Mutating a minibinder against a Pseudomonadota transcriptional repressor

The binder covers an exposed strand edge on its target, a transcriptional repressor from Pseudomonadota, together with the largely hydrophobic surface between that strand and a nearby helix.

Target sequence: MSKAIELIQAQAQTPTSARVLVLDTLLNAPLPLSHPEIQKQITEPIDRVTIYRVLDWLSVQGFVHSVISPDKTRRFKANTHHTQHQHAHFECTTCGQVYCLDETNEAITQSLPKQFVAKKIHLSISGICASCQK

Starting binder, 77 residues: GGKTVEYQIRLSMELEYDGKLILRVEASVNVRFPVDPDDEDDRAELKKVAIEVVREFLEEQRDEMLRRLEEYLRRRQ

Co-folded model of the target and the binder:
């Protein structure tokens, strides 16, 4: 059984062939890969749009994360630990500077069906601050 | 600033009906946006963008939210 199947099943999620192909590719890669590099390494027929959708899904689930290379290309890497963060803040991924994201709950809850009560709302944003980007 | 930065916007929340947890929503979206998070005014604009992205995501999930609630109500009978 591939490592990707094990990881996806451990999170009670469906290991579709596309999810397994993309995650296994990233797990076996020694360095982070760009979207075109992922496409090139997968020999099975899979279209570009499907790879984007799978990468988004893998990121949301915490199986992968993205980094920005010095050439400004977005690259993806499989996580060595499955981590889920629930933080209401902005965090610089280089220097660790943290800023509070206050007063977002009303704007978010307006988009929910009225039947629900939203609890434990956390909105976080991460990136590289201008001081760390040179 | 004029520089474009890539941000990861993450959302999580618990949706309850009648005191019962129905589903947990988690999303992560990457966007490129020309703001400086060190600048207070740019942070306010980034928050506005993040809220709009999140609201769009929640609208896309509206039918699934209602379907999960319907399943819960059906089982409760």
């Amino acid at each position: 059984m591939s490592k990707a199947i094990e990881l996806i099943q451990a999170q009670a999620q469906t290991p579709t062939s596309a999810r397994v192909l993309v995650l296994d590719t990233l797990l076996n890669a020694p360095l982070p890969l760009s979207h075109p590099e992922i496409q090139k390494q997968i020999t099975e027929p899979i279209d570009r749009v499907t790879i984007y959708r799978v990468l988004d899904w893998l990121s949301v689930q915490g199986f992968v994360h993205s980094v920005i290379s010095p050439d400004k290309t977005r690259r993806f890497k499989a996580n060595t630990h499955h981590t889920q963060h629930q933080h209401a803040h902005f965090e610089c991924t280089t220097c660790g500077q943290v800023y509070c994201l206050d007063e977002t709950n009303e704007a978010i809850t307006q988009s929910l069906p009225k039947q629900f009560v939203a609890k434990k709302i956390h909105l976080s944003i991460s990136g590289i601050c201008a001081s760390c980007q040179k | 600033g004029g520089k474009t930065v890539e941000y990861q916007i993450r959302l999580s929340m618990e949706l309850e009906y009648d005191g019962k947890l129905i589903l947990r929503v988690e999303a992560s979206v990457n966007v490129r946006f020309p703001v400086d998070p060190d600048d207070e005014d740019d942070r306010a604009e980034l928050k506005k963008v993040a809220i709009e992205v999140v609201r769009e995501f929640l609208e896309e999930q509206r039918d699934e939210m209602l379907r999960r609630l319907e399943e819960y109500l059906r089982r409760r009978q």

The binder's first strand pairs with the target backbone from V117 to S126, while its helix lies across target residues including F90, I108, L112 and F116. All structures and binding effects here, however reasonable they look, are computed predictions rather than measurements. Each trial is compared with the parent sequence, meaning the best design up to that point.

Trial 1. Q: L15, in the binder's first strand, rests against target L112, F116 and A118. What does L15I do? A: Predicted affinity is lower, so leucine stays. Isoleucine keeps only F116, and the binder shifts. Binder Y17 gains contacts with target Q115 and F116, but binder M13, L23 and L58 lose target L112, F116 and S111, respectively. Branching next to the backbone probably fits this hydrophobic patch less well.

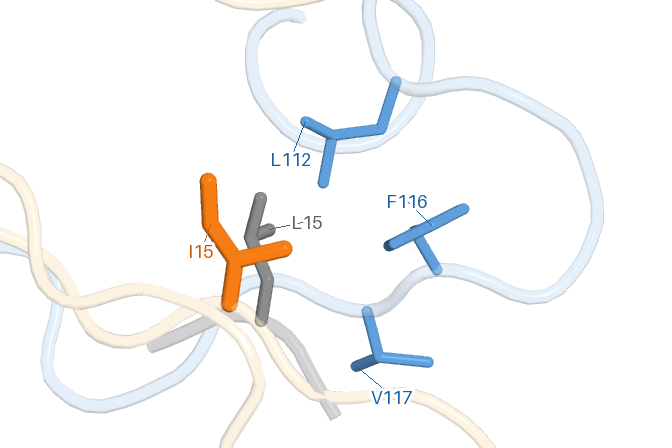
L15I near target L112, F116 and V117, with the old binder overlaid on the new pose, the old side chain gray, the new one orange and target residues blue. Only one of the repeated predictions is pictured each time, with dashes for its possible hydrogen bonds; the description keeps to bonds found in a majority of the models.

Trial 2. Q: Binder L11, in the first strand, grazes target I108, I121 and H122, while loop residue D42 has no lasting contact. How do L11I and D42P fare together? A: The pair is predicted to strengthen binding, and both enter the parent sequence. In a shifted pose, I11 meets target L123 and P42 meets target A130. Isoleucine suits strands and proline may stiffen the loop, but neither mutation can be credited alone.

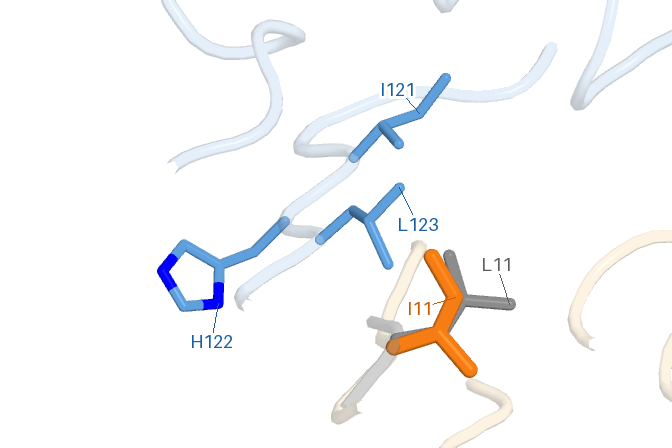
L11I beside target I121, H122 and L123, with the old binder overlaid on the new pose.

Trial 3. Q: What follows from E6Q, at a first-strand position that only brushes target S126 and G127? A: Computed binding is about the same, and E6 stays. Glutamine touches the same residues just as lightly, suggesting that the negative charge matters little here.

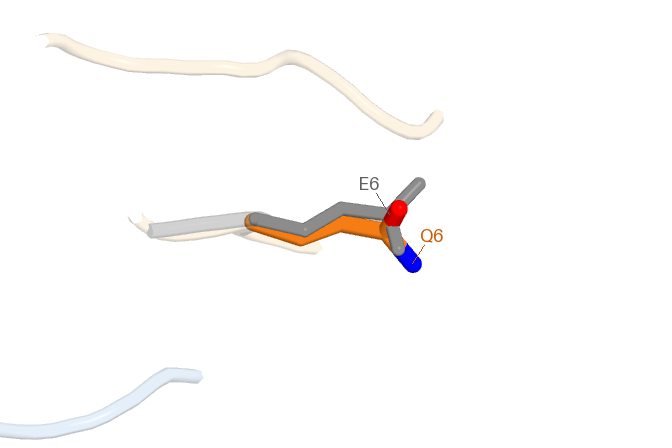
E6Q, with no target residue close enough to draw.

Trial 4. Q: Binder Q8 pairs through its backbone with target S126. How does Q8D affect this strand position? A: Predicted affinity hardly moves, so the mutation is dropped. Aspartate keeps the pairing, probably because these main-chain hydrogen bonds do not need the glutamine side chain.

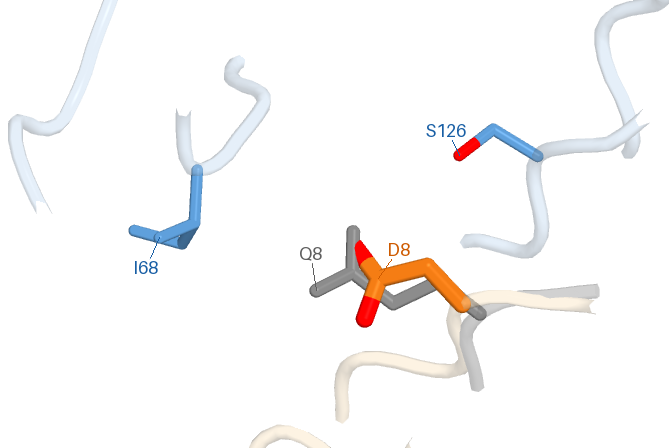
Q8D near target I68 and S126, with the old binder superimposed on the new pose.

Trial 5. Q: In the binder's helix, L46 lies against target F90. What happens with L46T? A: By the model, the design is about as likely to bind, and leucine remains. Threonine touches target F90 and I125, so its methyl group may preserve enough nonpolar contact despite the smaller, more polar side chain.

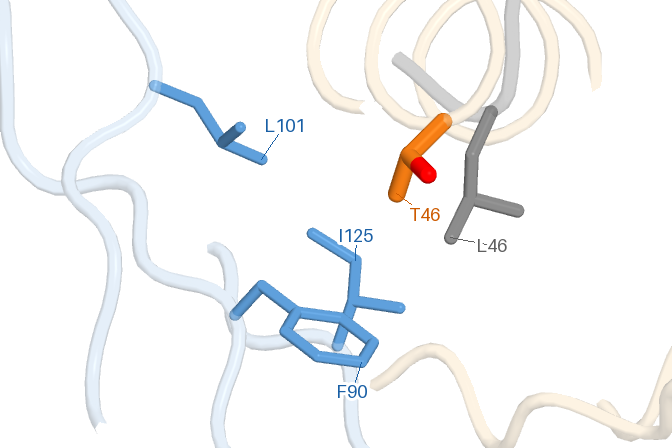
L46T among target F90, L101 and I125.

Trial 6. Q: Binder loop residue V35 touches target Q133. What comes of V35L? A: Computed binding goes up, and L35 joins the parent sequence. Leucine touches the same glutamine. Its longer reach may give a closer fit, although the contacts alone do not explain the gain.

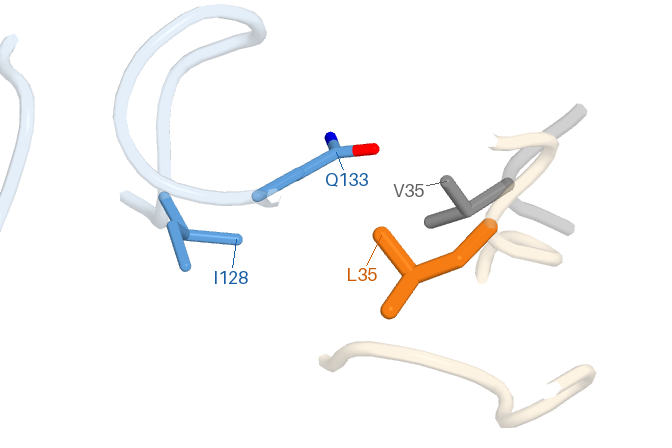
V35L beside target I128 and Q133.

Trial 7. Q: T4, in the loop at the binder's N-terminus, makes no consistent target contact. Does T4P matter? A: This design is expected to be a stronger binder and becomes the parent sequence. P4 also lacks a lasting contact, but binder P37 now touches and hydrogen-bonds to target K134, and binder P42 trades target A130 for Y99. Proline may act indirectly, restricting the backbone and altering how the other loop settles.

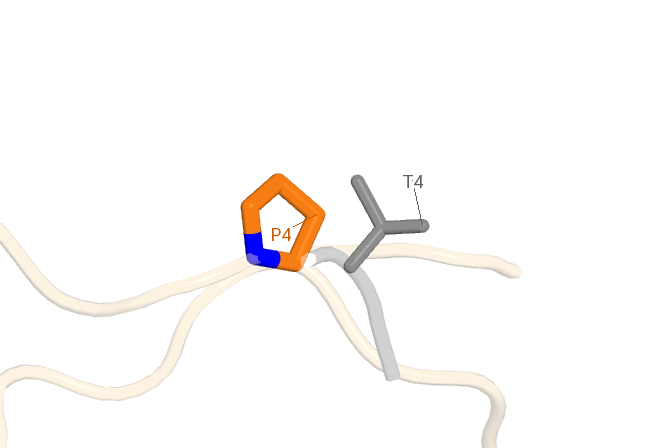
T4P, with no target residue within drawing distance.

Trial 8. Q: Y17, late in the binder's first strand, leans on target Q115. What is the effect of Y17H? A: Predicted affinity is similar, so tyrosine is retained. Histidine hydrogen-bonds to the backbone of Q115, perhaps making up for the packing lost with the larger ring.

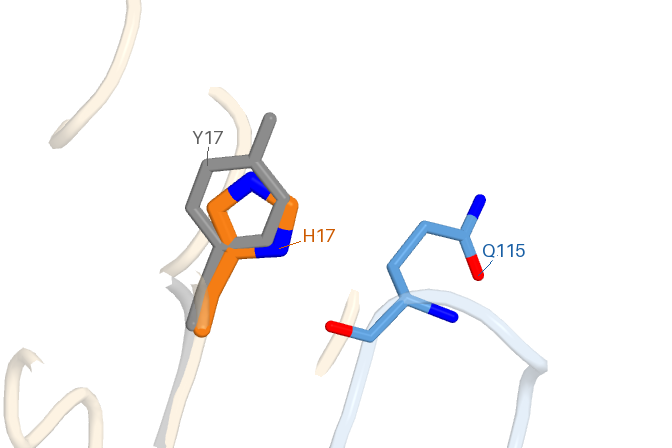
Y17H next to target Q115.

Trial 9. Q: Binder loop residue P37 meets target K134 through packing and a backbone hydrogen bond. How does P37I compare? A: Computed binding stays roughly level, and proline remains. Isoleucine touches target Q133 and K134 without the hydrogen bond. Binder L35 and I51 gain target A130 and T104, while binder V5 and P42 lose target I128 and Y99. These exchanges may cancel out.

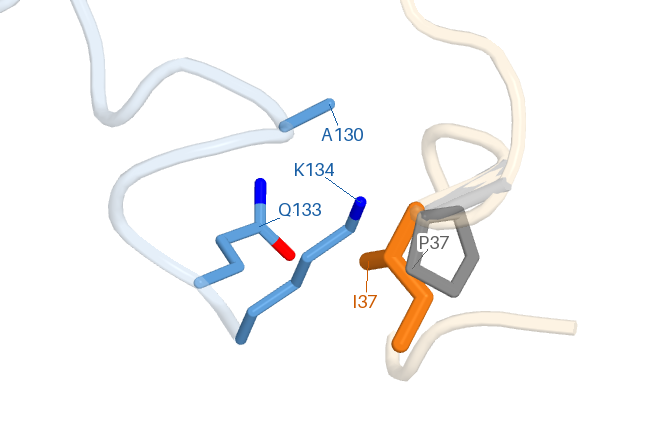
P37I near target A130, Q133 and K134, with the old binder overlaid on the new pose.

Trial 10. Q: First-strand residue E16 pairs with the backbone of target V117 and lies along target K119. What does E16F bring? A: No clear change in binding is predicted, and E16 stays. Phenylalanine keeps both contacts, though binder E14 stops packing against K119. A ring can presumably rest on the lysine's carbon chain about as well as glutamate does.

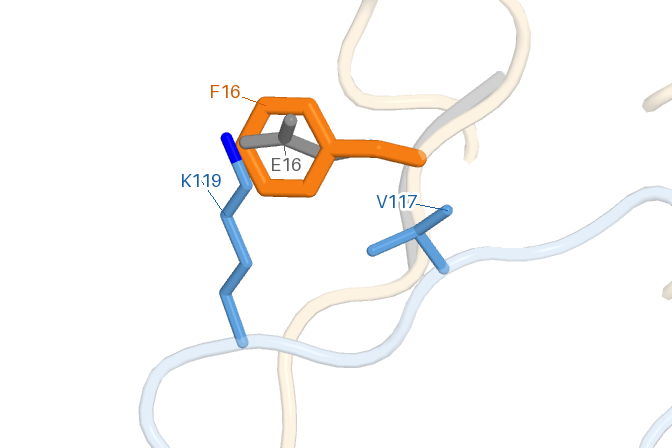
E16F beside target V117 and K119.

Trial 11. Q: I22, in the binder's second strand, contacts target F116. What if I22V shortens it? A: The expected binding strength is much the same, so the parent sequence stands. Valine still reaches F116, suggesting that the extra carbon is dispensable. Elsewhere, binder I51 meets target T104 and binder R55 hydrogen-bonds to target S111.

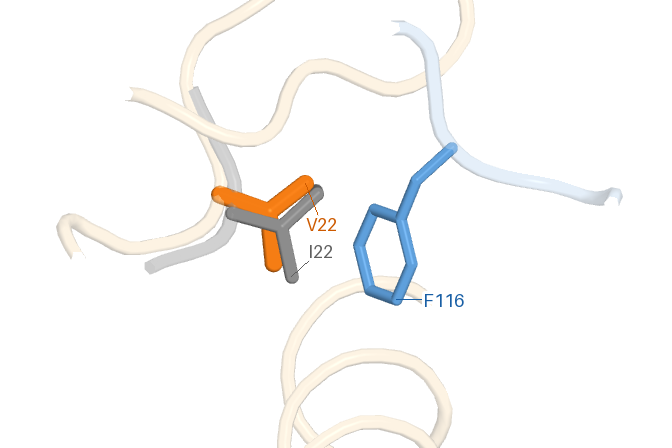
I22V against target F116, with the old binder superimposed on the new pose.

Trial 12. Q: Binder helix residue R43 lies across target Y99 and L101. How does R43K fare? A: Predicted affinity is essentially unchanged, and arginine is kept. Lysine holds both contacts, though binder P42 loses Y99. A long aliphatic stem, which both side chains offer, is probably what this patch uses.

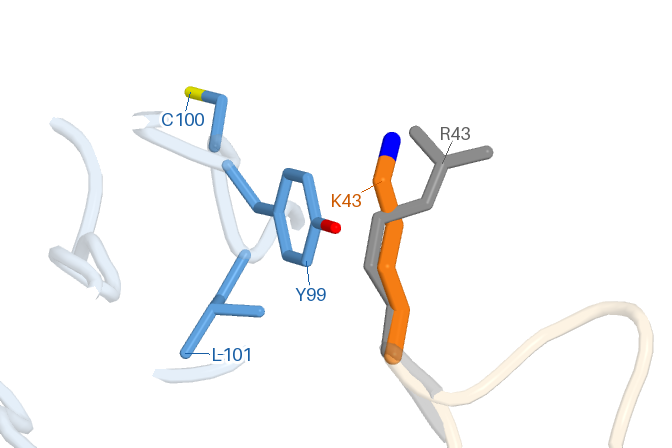
R43K near target Y99, C100 and L101, with the old binder overlaid on the new pose.

Trial 13. Q: Midway along the first strand, binder S12 pairs with the backbone of target H122. What does S12N change? A: The model finds binding about equally likely, so serine stays. Asparagine preserves the pairing, and as at binder position 8, the main chain appears to do the work.

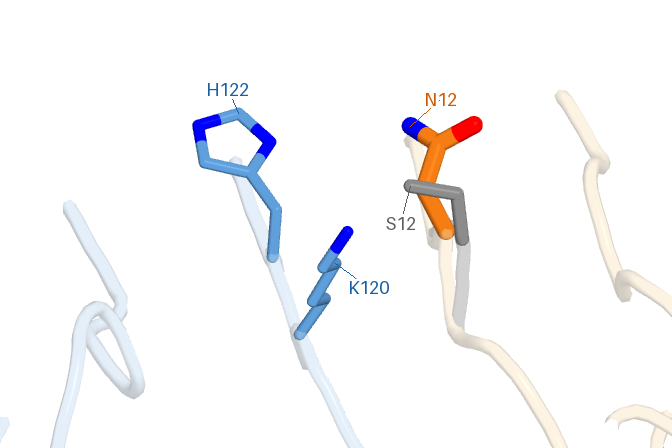
S12N beside target K120 and H122.

Trial 14. Q: L66, in the binder's helix, touches target P113. What results from L66V? A: Computed binding holds about steady, and the mutation is set aside. Valine has no lasting target contact, and binder R55 no longer rests on target S111. The contact with P113 may be expendable because binder R62 and M65 also cover that proline.

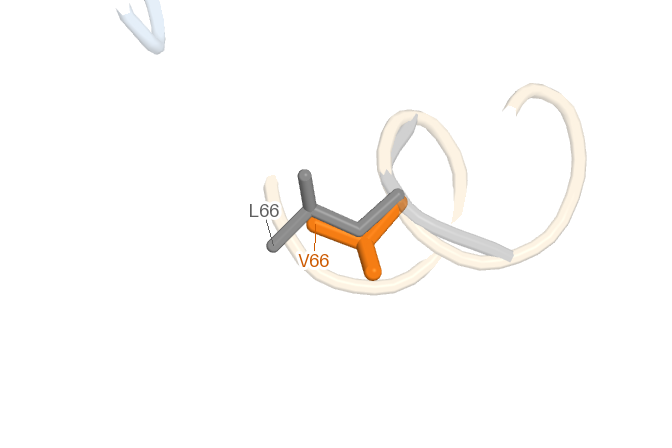
L66V, with the old binder overlaid on the new pose and no target residue near enough to show.

Trial 15. Q: First-strand residue M13 sits against target I121. What happens with M13S? A: The mutation is predicted to weaken binding, so methionine remains. Serine still touches I121 and adds a hydrogen bond to the backbone of target K119, while binder V5 loses target I128. The new bond probably cannot repay the loss of hydrophobic bulk.

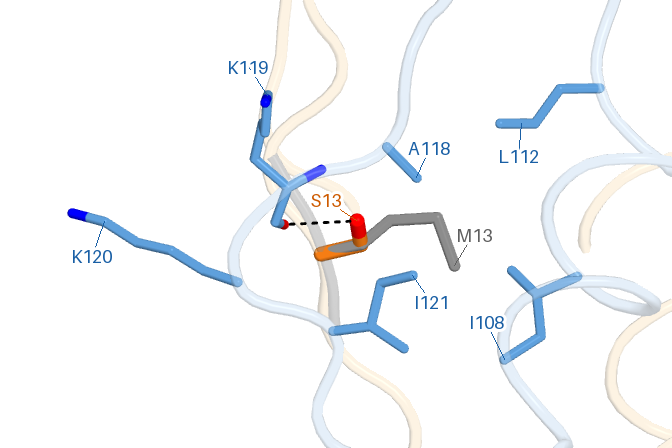
M13S among target I108, L112, A118, K119, K120 and I121.

Trial 16. Q: Binder L23, in the second strand, reaches target F116. How does L23I compare? A: Predicted affinity is comparable, and the parent sequence is unchanged. Isoleucine loses steady contact with the target. Binder I51 gains target T104 and I108, while binder A50 and R55 lose their packing against target L123 and S111. Other binder residues surround F116, which may soften the loss.

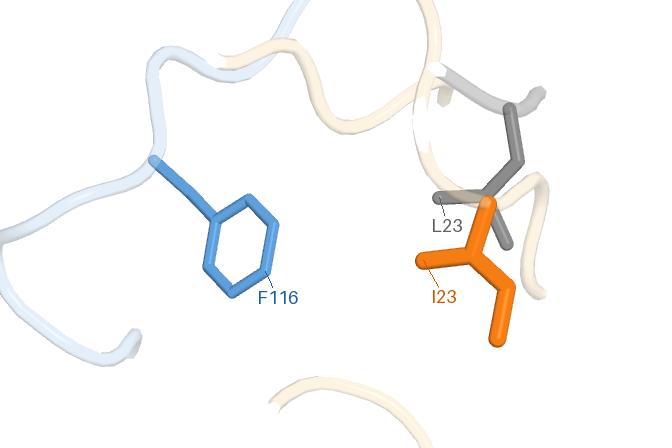
L23I near target F116.

The best design carries T4P, L11I, V35L and D42P, and it is expected to be a far stronger binder than the starting design, with a confidently modelled interface.

Final sequence: GGKPVEYQIRISMELEYDGKLILRVEASVNVRFPLDPDDEDPRAELKKVAIEVVREFLEEQRDEMLRRLEEYLRRRQ

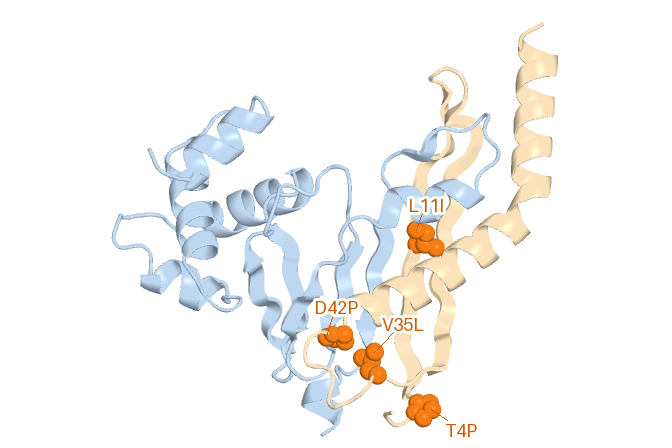
The final complex, with the target pale blue, the binder pale orange and the side chains that differ from the start shown as orange spheres.

The predictions favor a binder that extends the target's sheet, with binder positions 8, 10, 12, 14 and 16 pairing with target S126, S124, H122, K119 and V117. The substitutions tried at 8, 12 and 16 are tolerated, so backbone geometry seems to matter most there. Binder E14 adds a salt bridge to target K120, though no trial tests it.

Between these positions, the model favors hydrophobic side chains of suitable size and shape: methionine at 13 against target I121, and leucine at 15 against target L112, F116 and A118. Isoleucine at 11, against target L123, is favored in combination with proline at 42. The loops also do better with proline at 4 and leucine at 35. Binder Y7 and the nonpolar helix residues L46, A50, V54, L58, M65 and L69 cover much of the remaining surface, though of these only L46 is varied.

Small changes around the rim, at binder positions such as 17, 22, 23 and 66, offer little predicted gain. The changes to avoid, by the predictions, are those that disturb the hydrophobic face of the pairing strand, such as a small polar serine at 13 or a beta-branched isoleucine at 15.